# Editing a minibinder against Prevent-host-death protein

Our target was Prevent-host-death protein from Brevibacterium: MSIELPSSEVLADLNQYLSRVLRIDEDAAVRITVHGTVAVISTAPLFPVGLGDDMPLALAMRMIPIVSCADGNIDEVVPASAVVDRLVRSSKTDSLELRVPPQRVQKSWTGIAPPRTGWAPVAEVDAESLRDVADAGVKEITEGVPEGAGAHAVSALRTAVWKRPIEGISDAVKSPVPAGLAFAMDACGFLRVSRPVKVFAAPQWLRLSAPHGHVLTRV

The starting minibinder was: NDEEDADEAYYLRMLLEDAPSDEFDDEYLVATFAVLFIFMKRLMESNADSSGVDREELEEMMEAMAEYLEENPEIFERVLRFLRRFR

Co-folded model of the target and the binder:
Amino acid sequence: MSIELPSSEVLADLNQYLSRVLRIDEDAAVRITVHGTVAVISTAPLFPVGLGDDMPLALAMRMIPIVSCADGNIDEVVPASAVVDRLVRSSKTDSLELRVPPQRVQKSWTGIAPPRTGWAPVAEVDAESLRDVADAGVKEITEGVPEGAGAHAVSALRTAVWKRPIEGISDAVKSPVPAGLAFAMDACGFLRVSRPVKVFAAPQWLRLSAPHGHVLTRV
Amino acid sequence: NDEEDADEAYYLRMLLEDAPSDEFDDEYLVATFAVLFIFMKRLMESNADSSGVDREELEEMMEAMAEYLEENPEIFERVLRFLRRFR
């Protein structure tokens, strides 16, 4: 099972995106969905692990153009590290082939499919404002963890910080917009340009859209 | 099939909404326009009226691309070169 990528620049960009996600979570999964000439590369920088976890879902999605997929349309969930290993190997051999890893994984978020209809624009927000939210949240977590704190205390603090509504855009949308979405956008590299970030709403869903990718959550 | 064509059109539209950006690499943009041409050609060959894809949405995507390529003839040349690789 393999995907032919259109250029070394598209290959490098995909590698950069997945490598950023791996810096957040070395065990990250990636969902690769092929729709003819487009591959959708989904990750989740933040997600609830199980029942009772209040961590927001931050589903990151990046669409890339593809030349072909040998097996036609696919929908596979694989380790992100295995995809990056293959991208690095293809880069070193001047290949534009992405071999889909044989290992399959499952996460609580990998069965979630956002709607494709019902999206309406509801707000815009400065990329710098979202970067500031992400940086403040990371700083609060880093400074708020006592030396010797257990994993439960760290997890509770992270959830409290990322669950917090972003002021301003939460009012404009008339729904809480979790700070974790800003973190996910920034961590994935979707805020590296100064273009306004567009906010879309659908029934029970929000999407932040930027030139390099999108982050979605359920509300 | 009609559902698969509709899904592809949706994700192509999202990809195109990002593509005409000062912040994207030209090779990314060339590839995006090339795959739009491939998709459109496939729909026309399969009788697009039965595809489940909104014809007005297709026309909007093609018009946006055509406007950009008219203003950027060097990108258009590269799209055509890319498309020859699919033959």

All the structures and binding effects here were predicted by computer, not measured.

## Round 1: tyrosine 11 to leucine, aspartate 18 to glutamate, glutamate 27 to aspartate

These binder edits reduced predicted binding, so the starting design remained the template, our best so far. Leu11 lost the tyrosine's contact with target Arg116. Glu18 gained a hydrogen bond to target Met63's backbone but left Pro211, while Asp27 still faced the target's like-charged Glu9. We could not single out one cause.

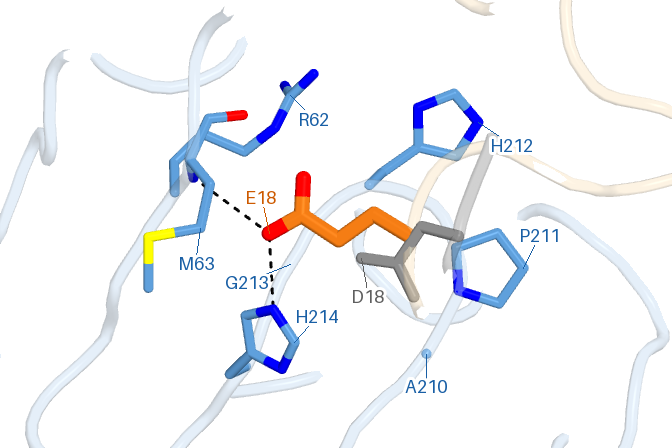
Aspartate 18 to glutamate near target Met63, Pro211 and His214, with the old side chain gray, the new one orange and target residues blue. Each close-up shows one of several predicted models, with close polar atoms joined by dashes; a bond that most other predictions lack is treated as absent in the text.

## Round 2: glutamate 27 to glycine, tyrosine 28 to phenylalanine

Predicted binding improved, and this became the template. Glycine removed a negative charge beside target Glu9, probably easing repulsion. Phe28 kept the tyrosine's contacts with target Val10, Asp13, Ile64 and Pro65 and added Arg62. A ring without a hydroxyl may have suited this partly hydrophobic patch, though either edit could explain the gain.

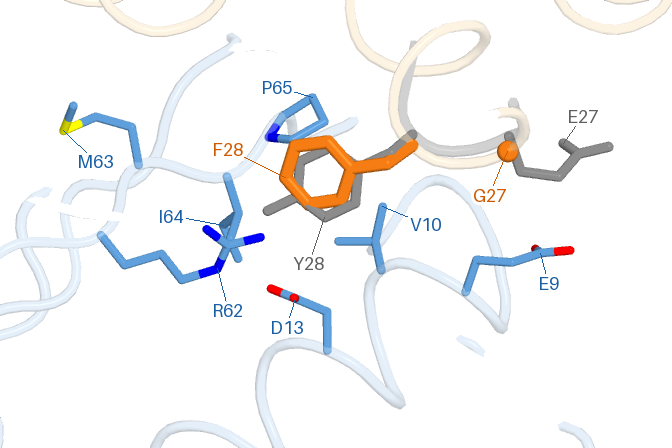
Glutamate 27 to glycine and tyrosine 28 to phenylalanine, near target Glu9, Val10, Ile64 and Pro65.

## Round 3: glutamate 4 to lysine, glutamate 8 to glutamine

The pair underperformed in silico and was dropped. Binder position 4 only grazed target Asn73 either way. Glu8 had hydrogen-bonded to both the side chain and backbone of target Thr37; glutamine lost the backbone bond and the contact with Gly36, perhaps loosening the first helix.

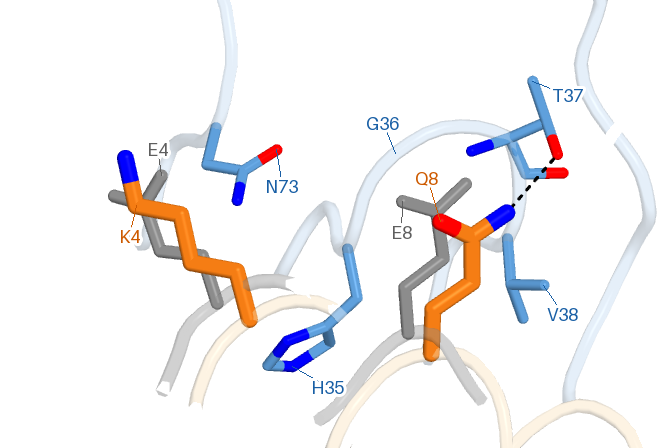
Glutamate 4 to lysine and glutamate 8 to glutamine, with target His35, Thr37 and Asn73.

## Round 4: glutamate 8 to asparagine, aspartate 18 to serine, alanine 31 to phenylalanine

This set was predicted to be harmful and was discarded. Asn8 kept both bonds to target Thr37, but Ser18 lost the bond to target His214. Phe31 reached target Ile66 and Val67, while binder Phe28 lost Asp13, Arg62 and Ile64. The added bulk may have displaced that neighboring ring.

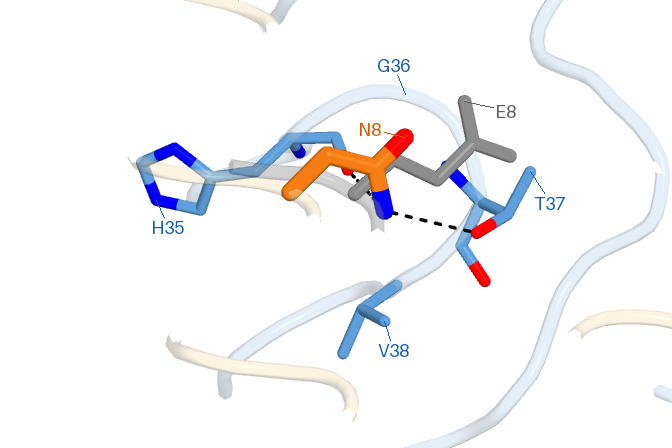
Glutamate 8 to asparagine, beside target His35, Gly36 and Thr37.

## Round 5: serine 21 to aspartate, aspartate 25 to asparagine

Predicted binding was essentially unchanged, so the template stayed. In the binder's loop, Asp21 turned a glancing contact with target Arg195 into a salt bridge, and neutral Asn25 settled against target Glu9. Both looked chemically sensible, yet together they brought no evident benefit.

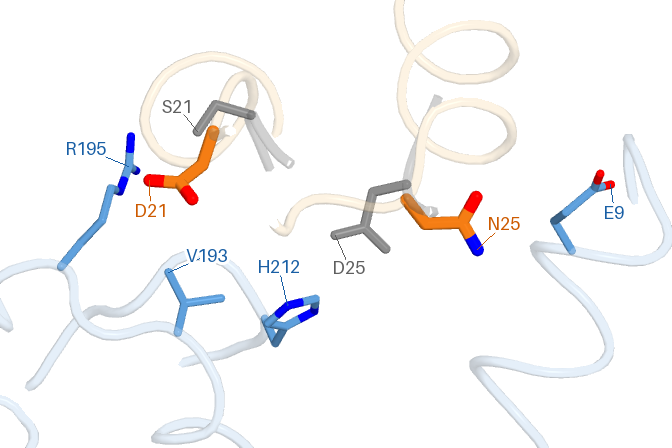
Serine 21 to aspartate and aspartate 25 to asparagine, near target Arg195 and Glu9.

## Round 6: arginine 42 to lysine, phenylalanine 82 to glutamine, phenylalanine 86 to tyrosine

Together these were predicted to boost binding, giving us a new template. The phenylalanines had simply rested on target Pro6 and Val67. Now Gln82 hydrogen-bonded to Pro6's backbone, and Tyr86 to Ile66's while retaining Val67. Lys42 made no lasting contact.

Elsewhere, binder Glu17 engaged target Lys198 and Phe200, although binder Asp18 lost its bond to His214. Satisfying the target's exposed backbone plausibly helped, but no edit was tested alone.

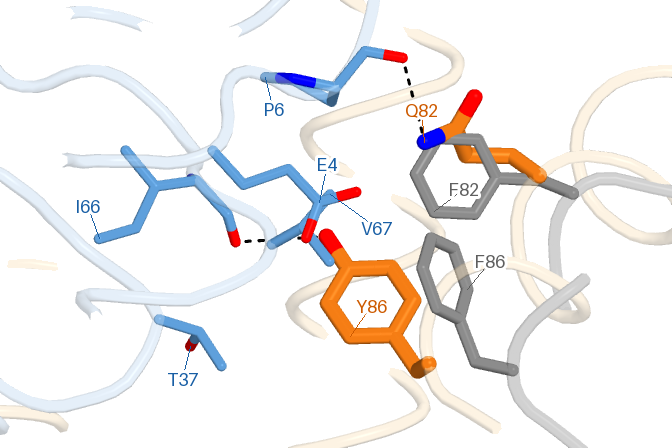
Phenylalanine 82 to glutamine and phenylalanine 86 to tyrosine, against target Pro6, Ile66 and Val67.

## Round 7: tyrosine 10 to aspartate, phenylalanine 24 to glutamine

The predicted effect was neutral, and we kept the template. Asp10 preserved the contact with target Arg116 and added a salt bridge, while Gln24 took the ring's place against target Pro211. Neither position seemed to require an aromatic residue.

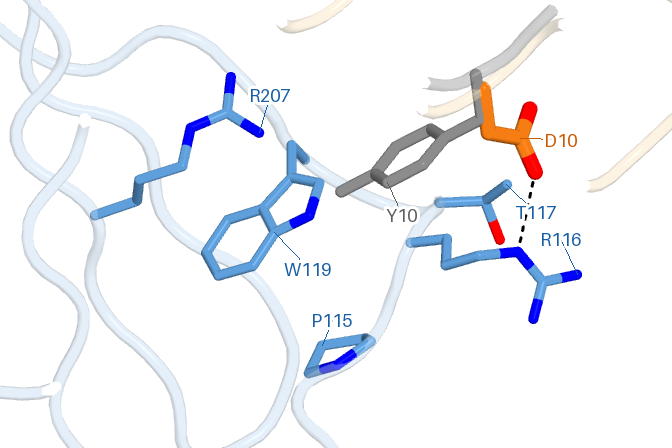
Tyrosine 10 to aspartate, near target Arg116 and Trp119.

## Round 8: tyrosine 10 to aspartate, alanine 31 to glycine, methionine 40 to alanine

Predicted binding was reduced, and none of these was kept. Asp10 again paired with target Arg116, so suspicion fell on the other edits. Gly31 largely gave up alanine's packing against target Pro6 and Pro65, and glycine can destabilize a helix. Position 40 had no stable target contact, but might have supported the binder's fold.

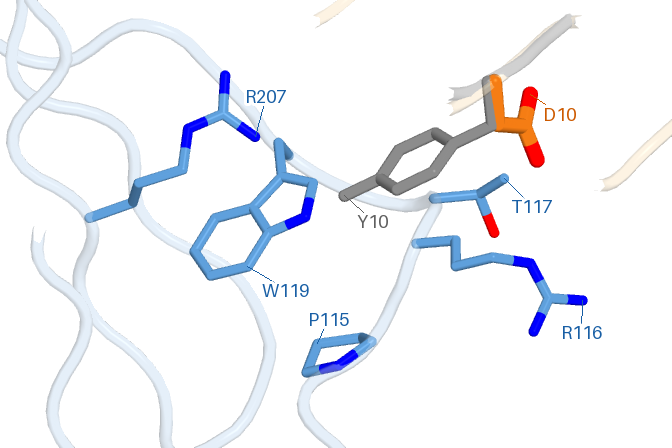
Tyrosine 10 to aspartate, with target Pro115 and Arg116.

## Round 9: glutamate 4 to tyrosine, phenylalanine 24 to tyrosine, arginine 85 to tyrosine

This design underperformed the template in silico and was set aside. Binder Arg85 had formed a salt bridge with target Glu4 and hydrogen bonds to the backbone of Leu5 and Pro6. Tyrosine kept only its Val67 contact, the likeliest reason for the decline. Binder Tyr4 leaned on target Asn73, and Tyr24 stayed on Pro211.

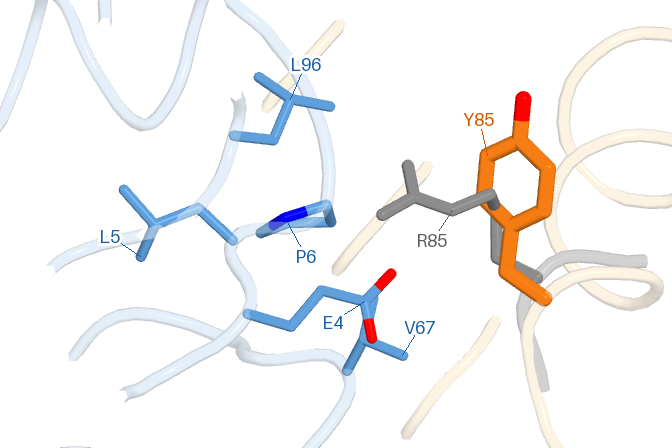
Arginine 85 to tyrosine, beside target Glu4, Leu5, Pro6 and Val67.

## Round 10: methionine 14 to tyrosine, aspartate 25 to glutamine, tyrosine 86 to arginine

The combination was predicted to diminish binding sharply and was dropped. Tyr14 gained a hydrogen bond to target Arg207 but lost the backbone bond to His214. Gln25 scarcely reached target Glu9, and Arg86 lost target Ile66. Binder Glu17 also left target Lys198, Phe200 and Ser209, suggesting a disturbance across the interface.

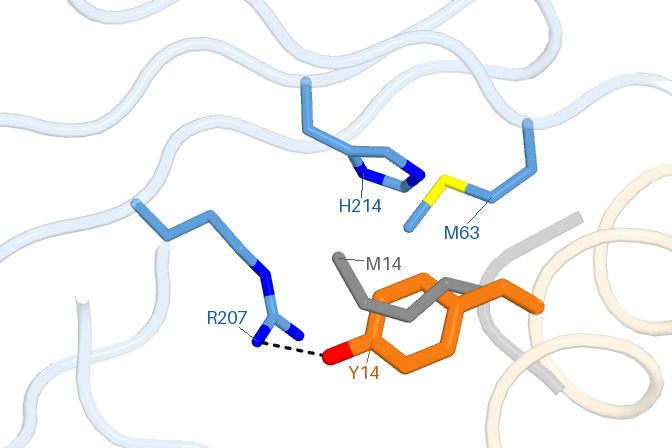
Methionine 14 to tyrosine, among target Met63, Arg207 and His214.

## Round 11: tyrosine 10 to asparagine, tyrosine 86 to arginine

These edits were predicted to be deleterious, and the template stood. Asn10 only brushed target Arg116. Arg86 again kept target Val67 but lost Ile66, and binder Glu17 shed the same partners. That repetition pointed to the value of Tyr86, without isolating it.

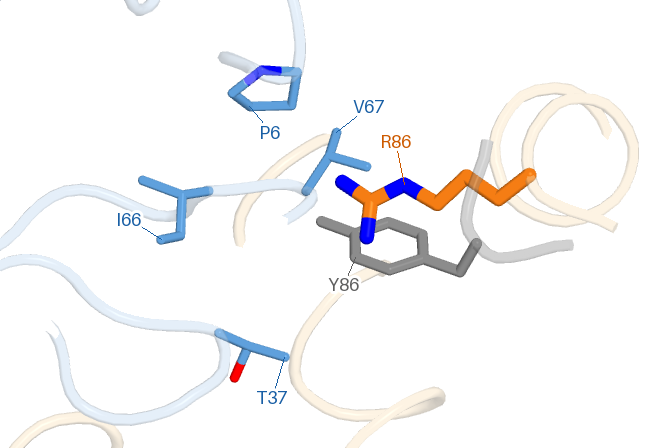
Tyrosine 86 to arginine, near target Ile66 and Val67.

## Round 12: glutamate 4 to lysine, glutamate 8 to glutamine

On this template the pair was predicted to be harmless, but offered no gain to keep. As in round 3, Lys4 grazed target Asn73, and Gln8 lost Gly36 and the bond to Thr37's backbone. Those local contacts did not explain the different outcome.

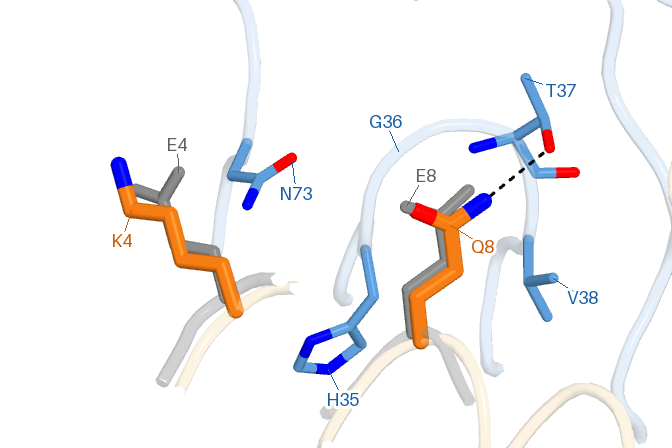
Glutamate 4 to lysine and glutamate 8 to glutamine, near target Gly36, Thr37 and Asn73.

## Round 13: tyrosine 11 to valine, phenylalanine 28 to tyrosine

Predicted binding was reduced, so neither edit went forward. The short Val11 still touched target His35, Val38 and Val40, but no longer Met63 or Arg116. Tyr28 gained a hydrogen bond to target Met63's backbone and lost Ile64, possibly a poor exchange.

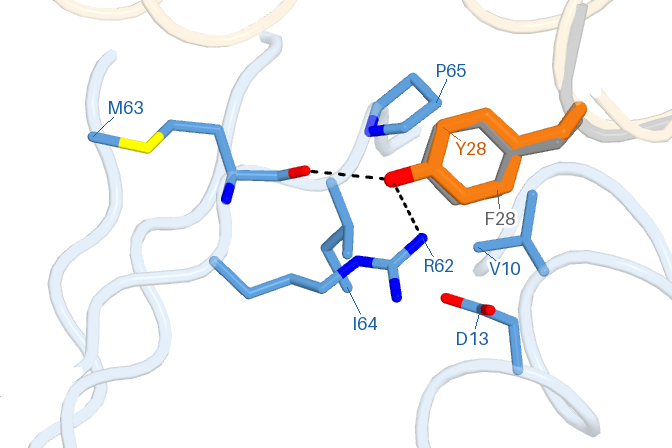
Phenylalanine 28 to tyrosine, with target Val10, Met63, Ile64 and Pro65.

## Round 14: glutamate 8 to asparagine, leucine 15 to phenylalanine, glutamate 23 to aspartate

This variant underperformed badly in silico and was discarded. Asn8 now lost both bonds to target Thr37. Phe15 added target Ile64 to leucine's Met63 and Pro65, while Asp23 preserved the salt bridge to target Arg195. Since asparagine had reached Thr37 in round 4, the bulky Phe15 may have shifted the helix.

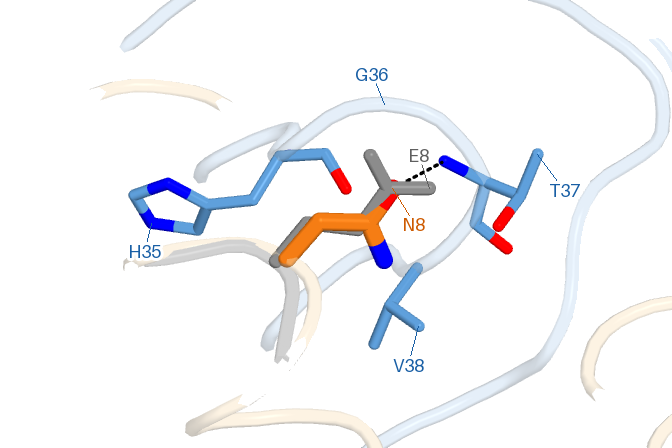
Glutamate 8 to asparagine, alongside target His35 and Thr37.

## Round 15: phenylalanine 28 to tyrosine, glutamine 82 to leucine

The predictions showed reduced binding, leaving the template in place. Tyr28 again bonded to target Met63's backbone, this time losing both Arg62 and Ile64. Leu82 touched target Pro6 but could not replace glutamine's hydrogen bond. Either loss might have mattered.

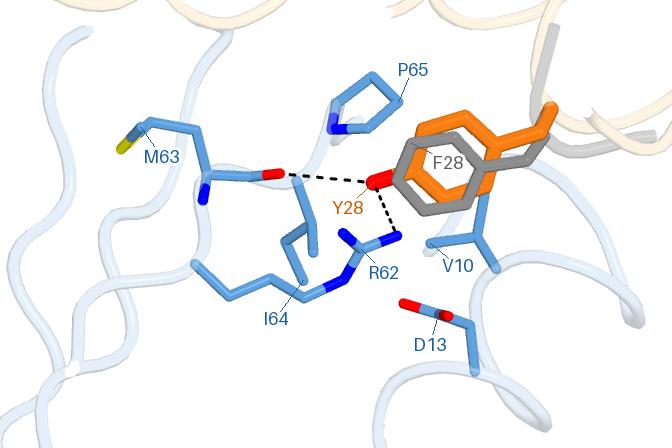
Phenylalanine 28 to tyrosine, near target Arg62, Met63 and Ile64.

## Round 16: glutamate 4 to alanine, tyrosine 11 to glutamine

These edits were predicted to be neutral and were not adopted. Ala4 gave up a marginal contact with target Asn73. Gln11, like valine, retained only target His35, Val38 and Val40. Losing Met63 and Arg116 was therefore not necessarily costly, which cautioned against blaming position 11 for rounds 1 and 13.

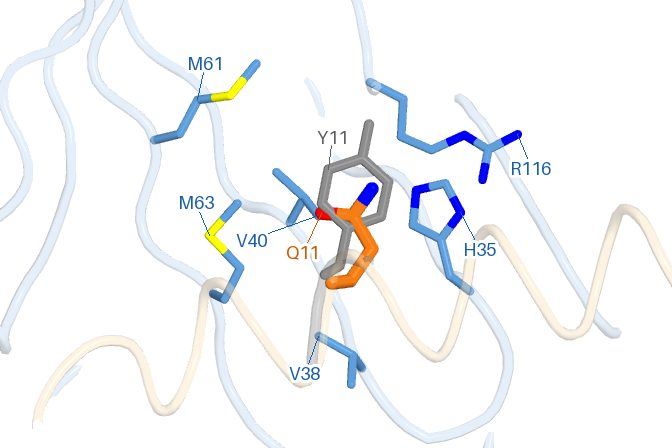
Tyrosine 11 to glutamine, among target His35, Val38, Val40 and Met63.

## What the predictions favored

The best design came from round 6. It carried glutamate 27 to glycine, tyrosine 28 to phenylalanine, arginine 42 to lysine, phenylalanine 82 to glutamine and phenylalanine 86 to tyrosine, and outperformed the start in silico.

Its sequence was: NDEEDADEAYYLRMLLEDAPSDEFDDGFLVATFAVLFIFMKKLMESNADSSGVDREELEEMMEAMAEYLEENPEIFERVLRQLRRYR

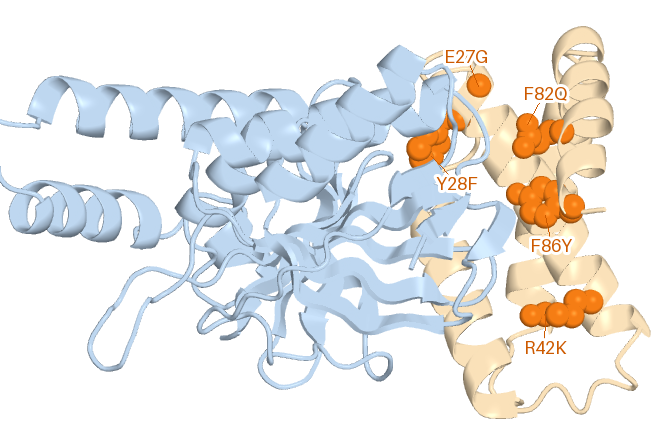
The final complex, with the target pale blue, the binder pale orange and side chains that differ from the start as orange spheres.

Because edits came in groups, preferences at single positions remained inferences. Around target Met63, Ile64 and Pro65, the predictions favored hydrophobic binder residues of the right size: Met14, Leu15, Phe28 and a small Ala31. Around that center they favored polar partners, with binder Gln82, Arg85 and Tyr86 bonding to the target's backbone and Arg85 also pairing with its Glu4. Binder Glu8 held target Thr37, and the acidic loop at 17–23 met target Arg195 and Lys198.

Binder positions 4, 10, 11 and 24 tolerated some substitutions, and extra salt bridges did not guarantee a predicted gain. The changes to avoid appeared to be an acid at 27 beside target Glu9, tyrosine at 28, glycine at 31, larger rings at 14, 15 or 31, and giving up the hydrogen bonds at 82, 85 and 86.